# Designing a minibinder for an FAD-dependent oxidoreductase

The target is an FAD-dependent oxidoreductase from Parasphingorhabdus sp., possibly just one domain of it. The binding site combines a helix, several strands and the loops around them. Our minibinder has 63 residues and meets the site with three strands and a long C-terminal loop.

Target sequence: MNAPVIMDDKQDNASRQARERLVVIGNGMAGCRAVEEILSRDASRYAITIFGAEPRVNYDRIMLSPVLAGDKSFEEIIINDQGWYDDNGIELVSGDAIIAIKREAMEVVSASGRVTPYDRLLIATGSDPF

Starting binder: QDEYFVFTIPLTGKDADDDNEPKTYYATNGFREDEDGEDELYTIVTDEDGNEVDYDITYNFSR

This is the structural model for those sequences.
Amino acid sequence: MNAPVIMDDKQDNASRQARERLVVIGNGMAGCRAVEEILSRDASRYAITIFGAEPRVNYDRIMLSPVLAGDKSFEEIIINDQGWYDDNGIELVSGDAIIAIKREAMEVVSASGRVTPYDRLLIATGSDPF
Amino acid sequence: QDEYFVFTIPLTGKDADDDNEPKTYYATNGFREDEDGEDELYTIVTDEDGNEVDYDITYNFSR
Repeated sequence: MNAPVIMDDKQDNASRQARERLVVIGNGMAGCRAVEEILSRDASRYAITIFGAEPRVNYDRIMLSPVLAGDKSFEEIIINDQGWYDDNGIELVSGDAIIAIKREAMEVVSASGRVTPYDRLLIATGSDPF
Repeated sequence: QDEYFVFTIPLTGKDADDDNEPKTYYATNGFREDEDGEDELYTIVTDEDGNEVDYDITYNFSR
């Protein structure tokens, strides 16, 4: 083998490691809309990790009541499905809320005890789920 | 120099070293051009009086 063969995937690991790390606190409508704006400006600018308190992808919160009533399935109210995260190289950490921001260390701490360093922080928490 | 996609989110928390009741802070997020003309994502956290917070914050998730 004269040269390494790079396996195709949606995002090269080396490219991800070279980018500034963006941590997004909030996987709701505000957080995901902000990420969509970031991607539309420069899709390769940040290595993005999104933390969400709920164990779910982003959905239309207004439509949750019909789902709870049994009139709609949850799939019908999804805004950003898992493919959206995968296609854009976004790491989604769902079901593990951020509970602390450590500004001097430039880290966030999740409820499970995960410590995640960041270069940039976007704070887009919404209301707690019902 | 323009700011883009500016929005503000209230959050409830307290200083990691503060035993007082949780307070409301405001996180303002947006883009702006840096000195080199490149877009820069910024986030600032302010207290209720508009003073920028430069200490650690622990969110209140008791709900």

All structures and outcomes here are a model's predictions, plausible but untested by experiment. Each round mutates the running best and is compared with it. Mutations are always in the binder, and the residues they contact belong to the target.

Round 1. R63N, at the binder's C-terminus, performs on a par with the starting design in silico. The arginine has no consistent partner, and the asparagine only brushes target A53, R61, T125 and G126. The running best is unchanged.

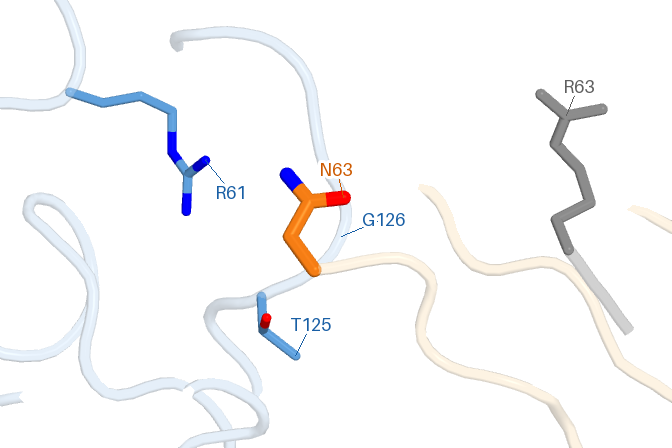
R63N near target R61, T125 and G126, with the old binder overlaid on the new pose (old side chain gray, new one orange, target residues blue). In every panel, a dashed line is a polar contact in that particular model; the description keeps to bonds found in a majority of the models.

Round 2. F5W+F7Y, in the first strand, outperforms the running best in silico and replaces it. F5 lies against target A34 and E37, while W5 keeps only A34. F7 rests on A34, L122 and A124, while Y7 just grazes A30, I123 and A124. Binder I9 gains target I123, but the thinner aromatic contacts do not explain the improvement.

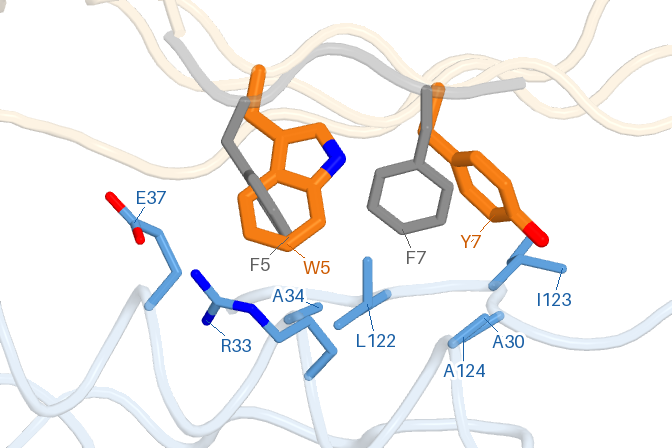
F5W+F7Y with target A30, A34, E37, L122 and A124.

Round 3. With T58I+S62D in the long loop, the design underperforms in silico and is dropped. Position 58 stays marginal, and D62 loses serine's light contacts with target A53, G126 and D128. Backbone hydrogen bonds to target S127 and D128 also disappear, perhaps because the new aspartate is repelled by D128.

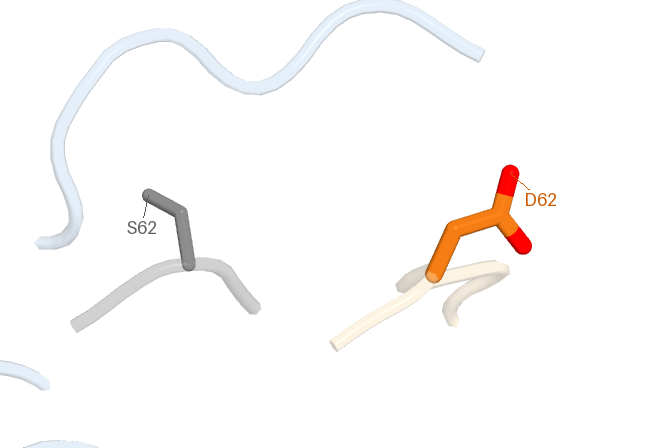
S62D, with the old binder overlaid on the new pose and no target residue near enough to draw.

Round 4. T58Y alone outperforms the running best in silico and is carried forward. Threonine only skims target I99, A100 and F130, whereas tyrosine settles onto A100, and binder Y59 gains target S127. A broad ring probably covers the small alanine better than threonine can.

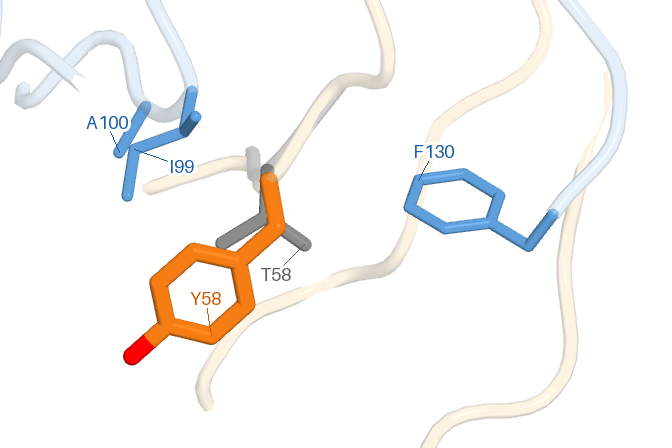
T58Y with target I99, A100 and F130.

Round 5. K14N+E40Q+L41Y underperforms badly in silico, and the model cannot place the binder reliably. Previously, K14 leans on target F130, while in the third strand E40 forms a salt bridge with R120 and L41 nestles against L22 and Y46. Lost charge or an oversized tyrosine could be responsible.

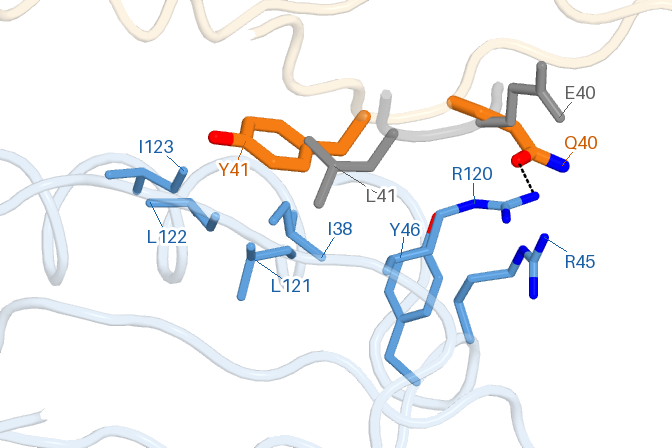
E40Q+L41Y with target I38, Y46, R120 and L122.

Round 6. I9S+F31D+N60P outperforms the running best by a wide margin in silico and takes its place. In the first strand, S9 trades isoleucine's packing against target T125 for hydrogen bonds to the T125 and G126 backbone. In the second, D31 gives up most of phenylalanine's contact with I38 and R41. Loop position 60 leaves target D128, P129 and F130 for the hydrophobic I98, I99 and I101, while binder W5 gains I38 and F130. The credit cannot be divided from this round alone.

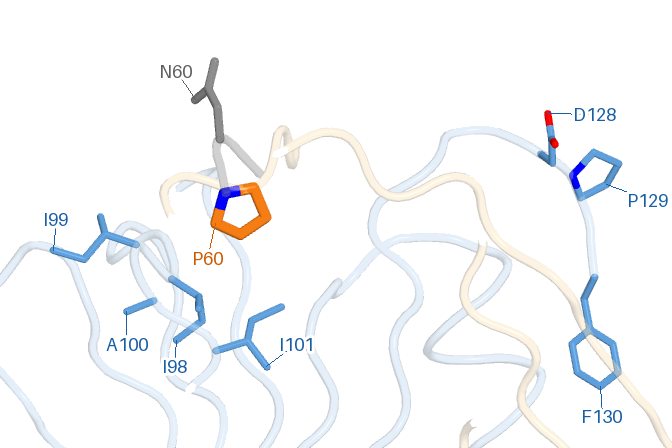
N60P with target I98, I99, I101, D128 and F130.

Round 7. The loop mutations Y55P+D56I+Y59I underperform heavily in silico. P55 gains a backbone hydrogen bond with target R103, but I56 loses the one aspartate makes there. I59 keeps its backbone bond to I99 and shifts its packing to I101. Binder P60 loses its isoleucine patch, a plausible source of the damage.

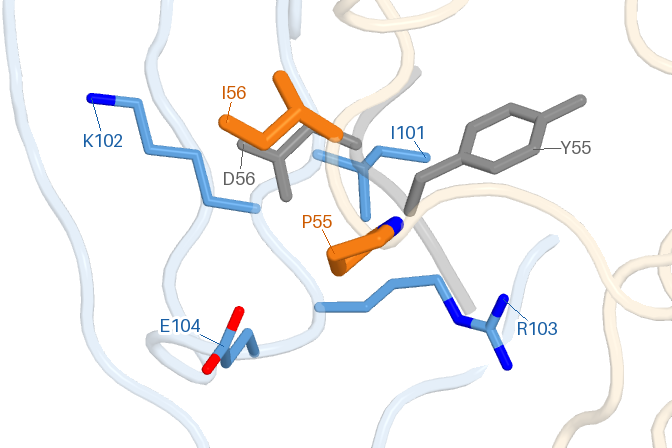
Y55P+D56I with target I101, K102, R103 and E104.

Round 8. On its own, P60E underperforms in silico. Proline sits against target I98, I99 and I101, while glutamate finds no lasting partner. A flexible, charged side chain presumably suits this greasy patch less than a compact ring that also stiffens the loop.

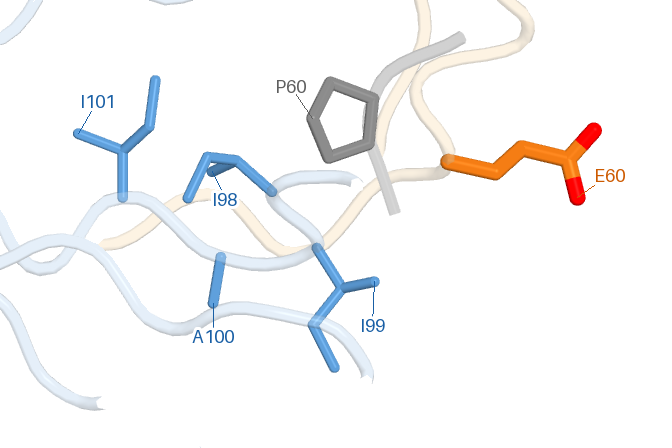
P60E with target I98, I99, A100 and I101.

Round 9. Y4V+Y55S, in the first strand and the loop, sharply underperforms in silico. V4 still meets target R41, and position 55 still only grazes R103. Binder E33 and D39 gain salt bridges to R41, but W5 and Y7 both lose target F130, so the cost may be indirect.

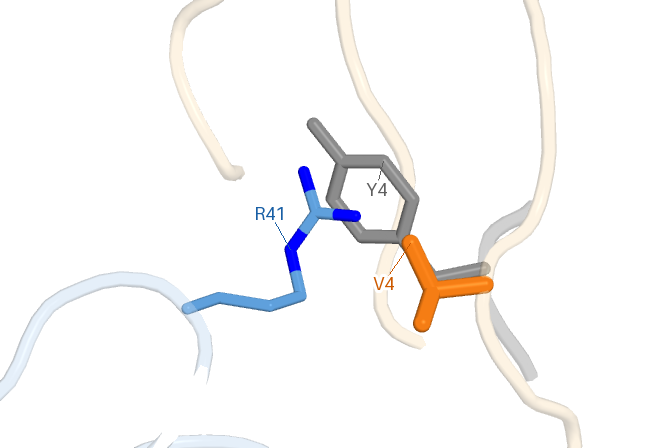
Y4V beside target R41.

Round 10. N29P, in the second strand, underperforms severely in silico, leaving no trustworthy pose. Asparagine lies against target L122 and hydrogen-bonds to the I123 backbone. Proline cannot donate that bond and probably distorts the strand too.

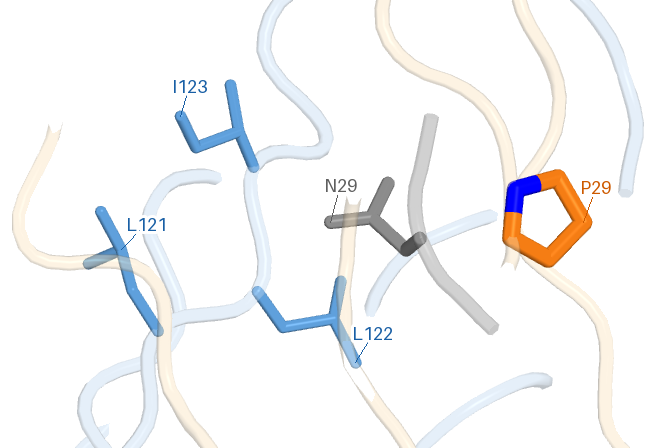
N29P overlaid on the earlier design's pose, with target L121, L122 and I123.

Round 11. The single mutation W5L underperforms by a long way in silico. Leucine keeps tryptophan's contacts with A34, E37 and I38 on the target helix but misses F130, which binder Y7 loses as well. The large ring seems to be needed to span both helix and F130.

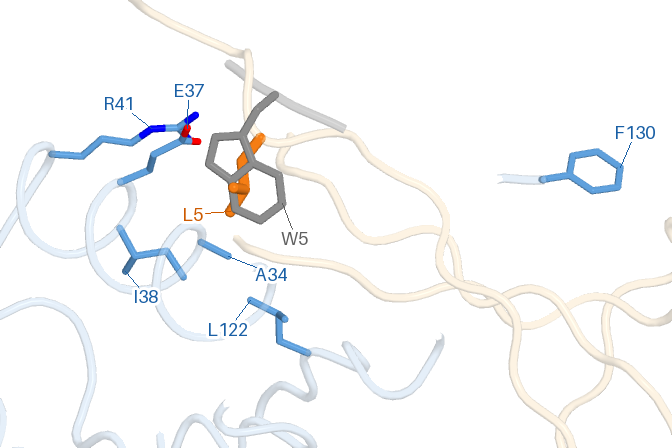
W5L with target A34, E37, I38 and F130.

Round 12. In the third strand, E38R+E40W underperforms in silico. Binder E38 forms a salt bridge with target R45, despite lying near the acidic D42, whereas R38 sets a positive charge beside R45. W40 makes fuller contact with target R120 than glutamate does, but that apparently cannot offset the repulsion.

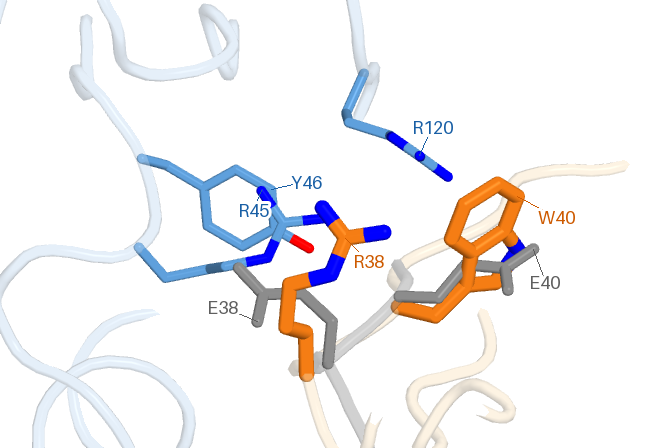
E38R+E40W with target R45, Y46 and R120.

Round 13. Y7H+V53L+P60V greatly underperforms in silico. Y7 covers target A30, A124 and F130, while the smaller, more polar histidine keeps only F130. L53 preserves the loop's backbone hydrogen bond to R103, and V60 gains one to I99 but loses I98. Reduced hydrophobic coverage is a reasonable suspect.

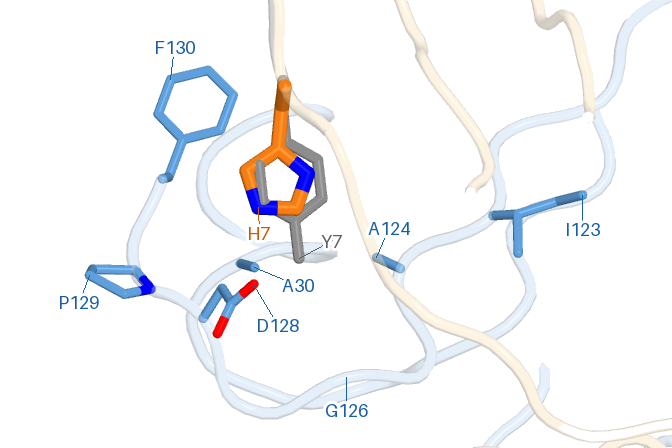
Y7H with target A30, A124 and F130.

Round 14. T43Q+F61Y underperforms drastically in silico, and its placement becomes uncertain. Beforehand, third-strand T43 hydrogen-bonds to the backbone of target L121 and rests against I123, while F61 in the loop merely brushes T125. Glutamine may be too long for the threonine's spot, though it is not tested alone.

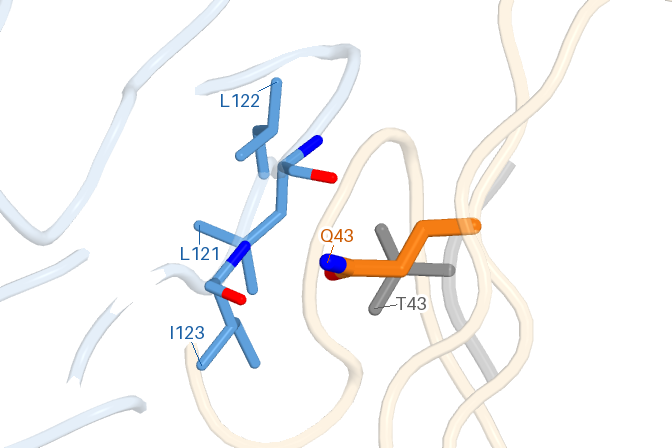
T43Q overlaid on the earlier design's pose, with target L121, L122 and I123.

Round 15. W5F+S9I+I57E also underperforms steeply in silico, with no dependable pose. It shrinks the ring spanning the target helix and F130, removes the hydroxyl that bonds to T125 and G126, and puts a charge where the loop lies against target I101. Any of these could matter.

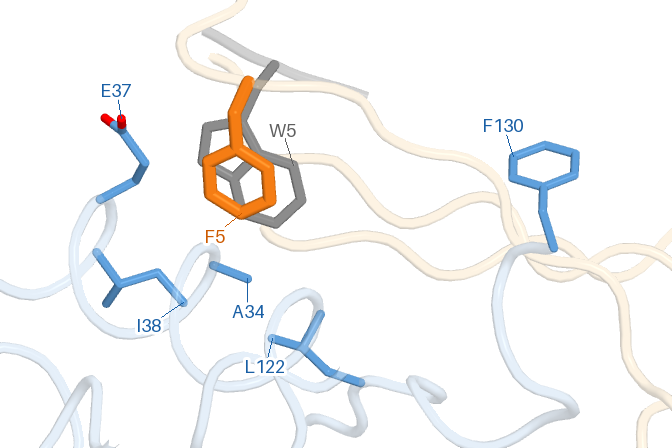
W5F with target A34, E37, I38 and F130.

Round 16. The third-strand pair D39E+L41A markedly underperforms in silico. E39 gains a salt bridge with target R45 and a hydrogen bond to Y46. However, A41 loses leucine's packing against L22, I38 and L122 and its backbone bond to R120, and binder W5 slips off F130. The new polar contacts seem unable to pay for an underfilled pocket.

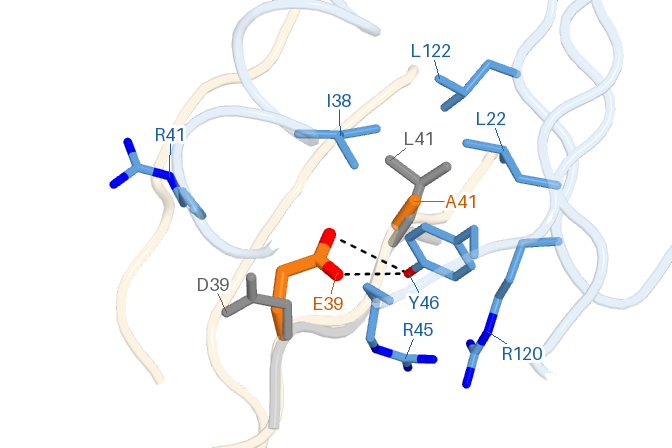
D39E+L41A with target L22, I38, R45, Y46 and L122.

Round 17. With E40K+Y58F, the design underperforms dramatically in silico and cannot be positioned with confidence. E40 lies loosely by target Y46 and R120, so lysine might be repelled by the arginine. Y58, which covers target A100, loses only its hydroxyl. These contacts hardly explain so large a drop.

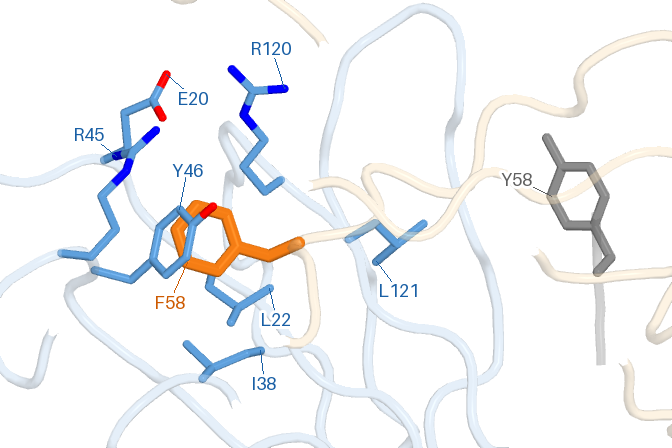
Y58F overlaid on the earlier design's pose, with target residues including L22, Y46 and R120.

Round 18. D56N, in the loop, underperforms in silico. Asparagine keeps aspartate's contact with target K102 and its hydrogen bond to the R103 backbone, but binder V45 and V53 lose R103, and P60 loses I98. The negative charge may help hold the loop against this basic stretch.

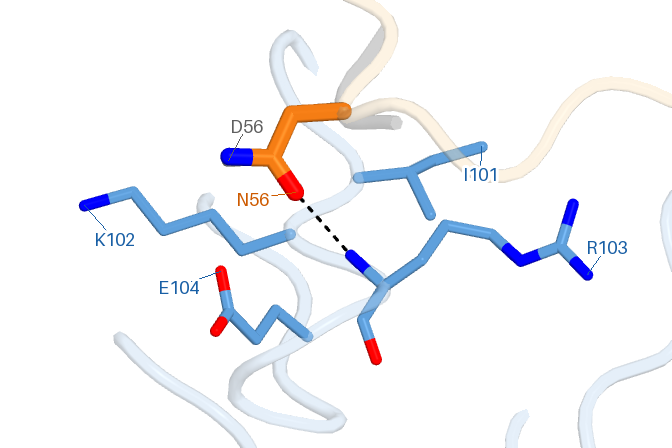
D56N with target I101, K102, R103 and E104.

The overall best is the round 6 design, carrying F5W+F7Y+I9S+F31D+T58Y+N60P. It far outperforms the starting binder in silico, and its interface is predicted with confidence.

Final binder: QDEYWVYTSPLTGKDADDDNEPKTYYATNGDREDEDGEDELYTIVTDEDGNEVDYDIYYPFSR

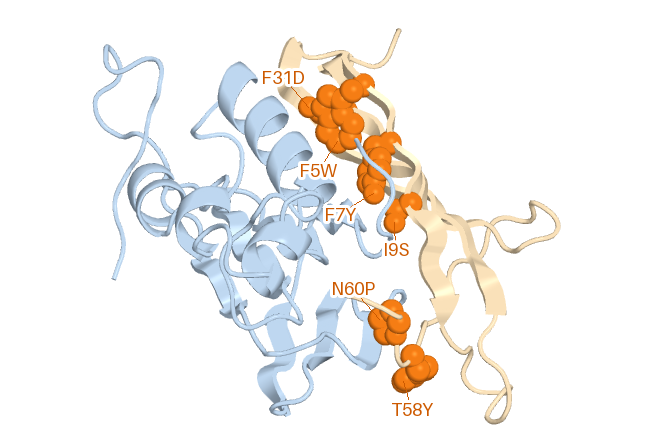
The final complex, with the target pale blue, the binder pale orange and side chains that differ from the start as orange spheres.

So what does this target want? The predictions favor large aromatics on the binder's first strand: W5 spanning the target helix and F130, and Y7 covering A30, A124 and F130. They favor a leucine at binder position 41 among target L22, I38 and L122, and small polar side chains at 9, 29 and 43 that hydrogen-bond to the target backbone between L121 and G126.

In the binder's long loop, they favor I57 and Y59 pairing backbones with target I101 and I99, a tyrosine at 58 over A100, and a proline at 60 on the isoleucine patch. Acidic side chains look best at binder 38 and 56, beside target R45 and K102. Single mutations support the choices at 5, 29, 56, 58 and 60, while the rest are inferred from contacts and combined changes.

The predictions argue against shrinking the hydrophobic anchors, putting proline at 29, placing charge on the isoleucine patch, or bringing positive side chains near target R45 and R120.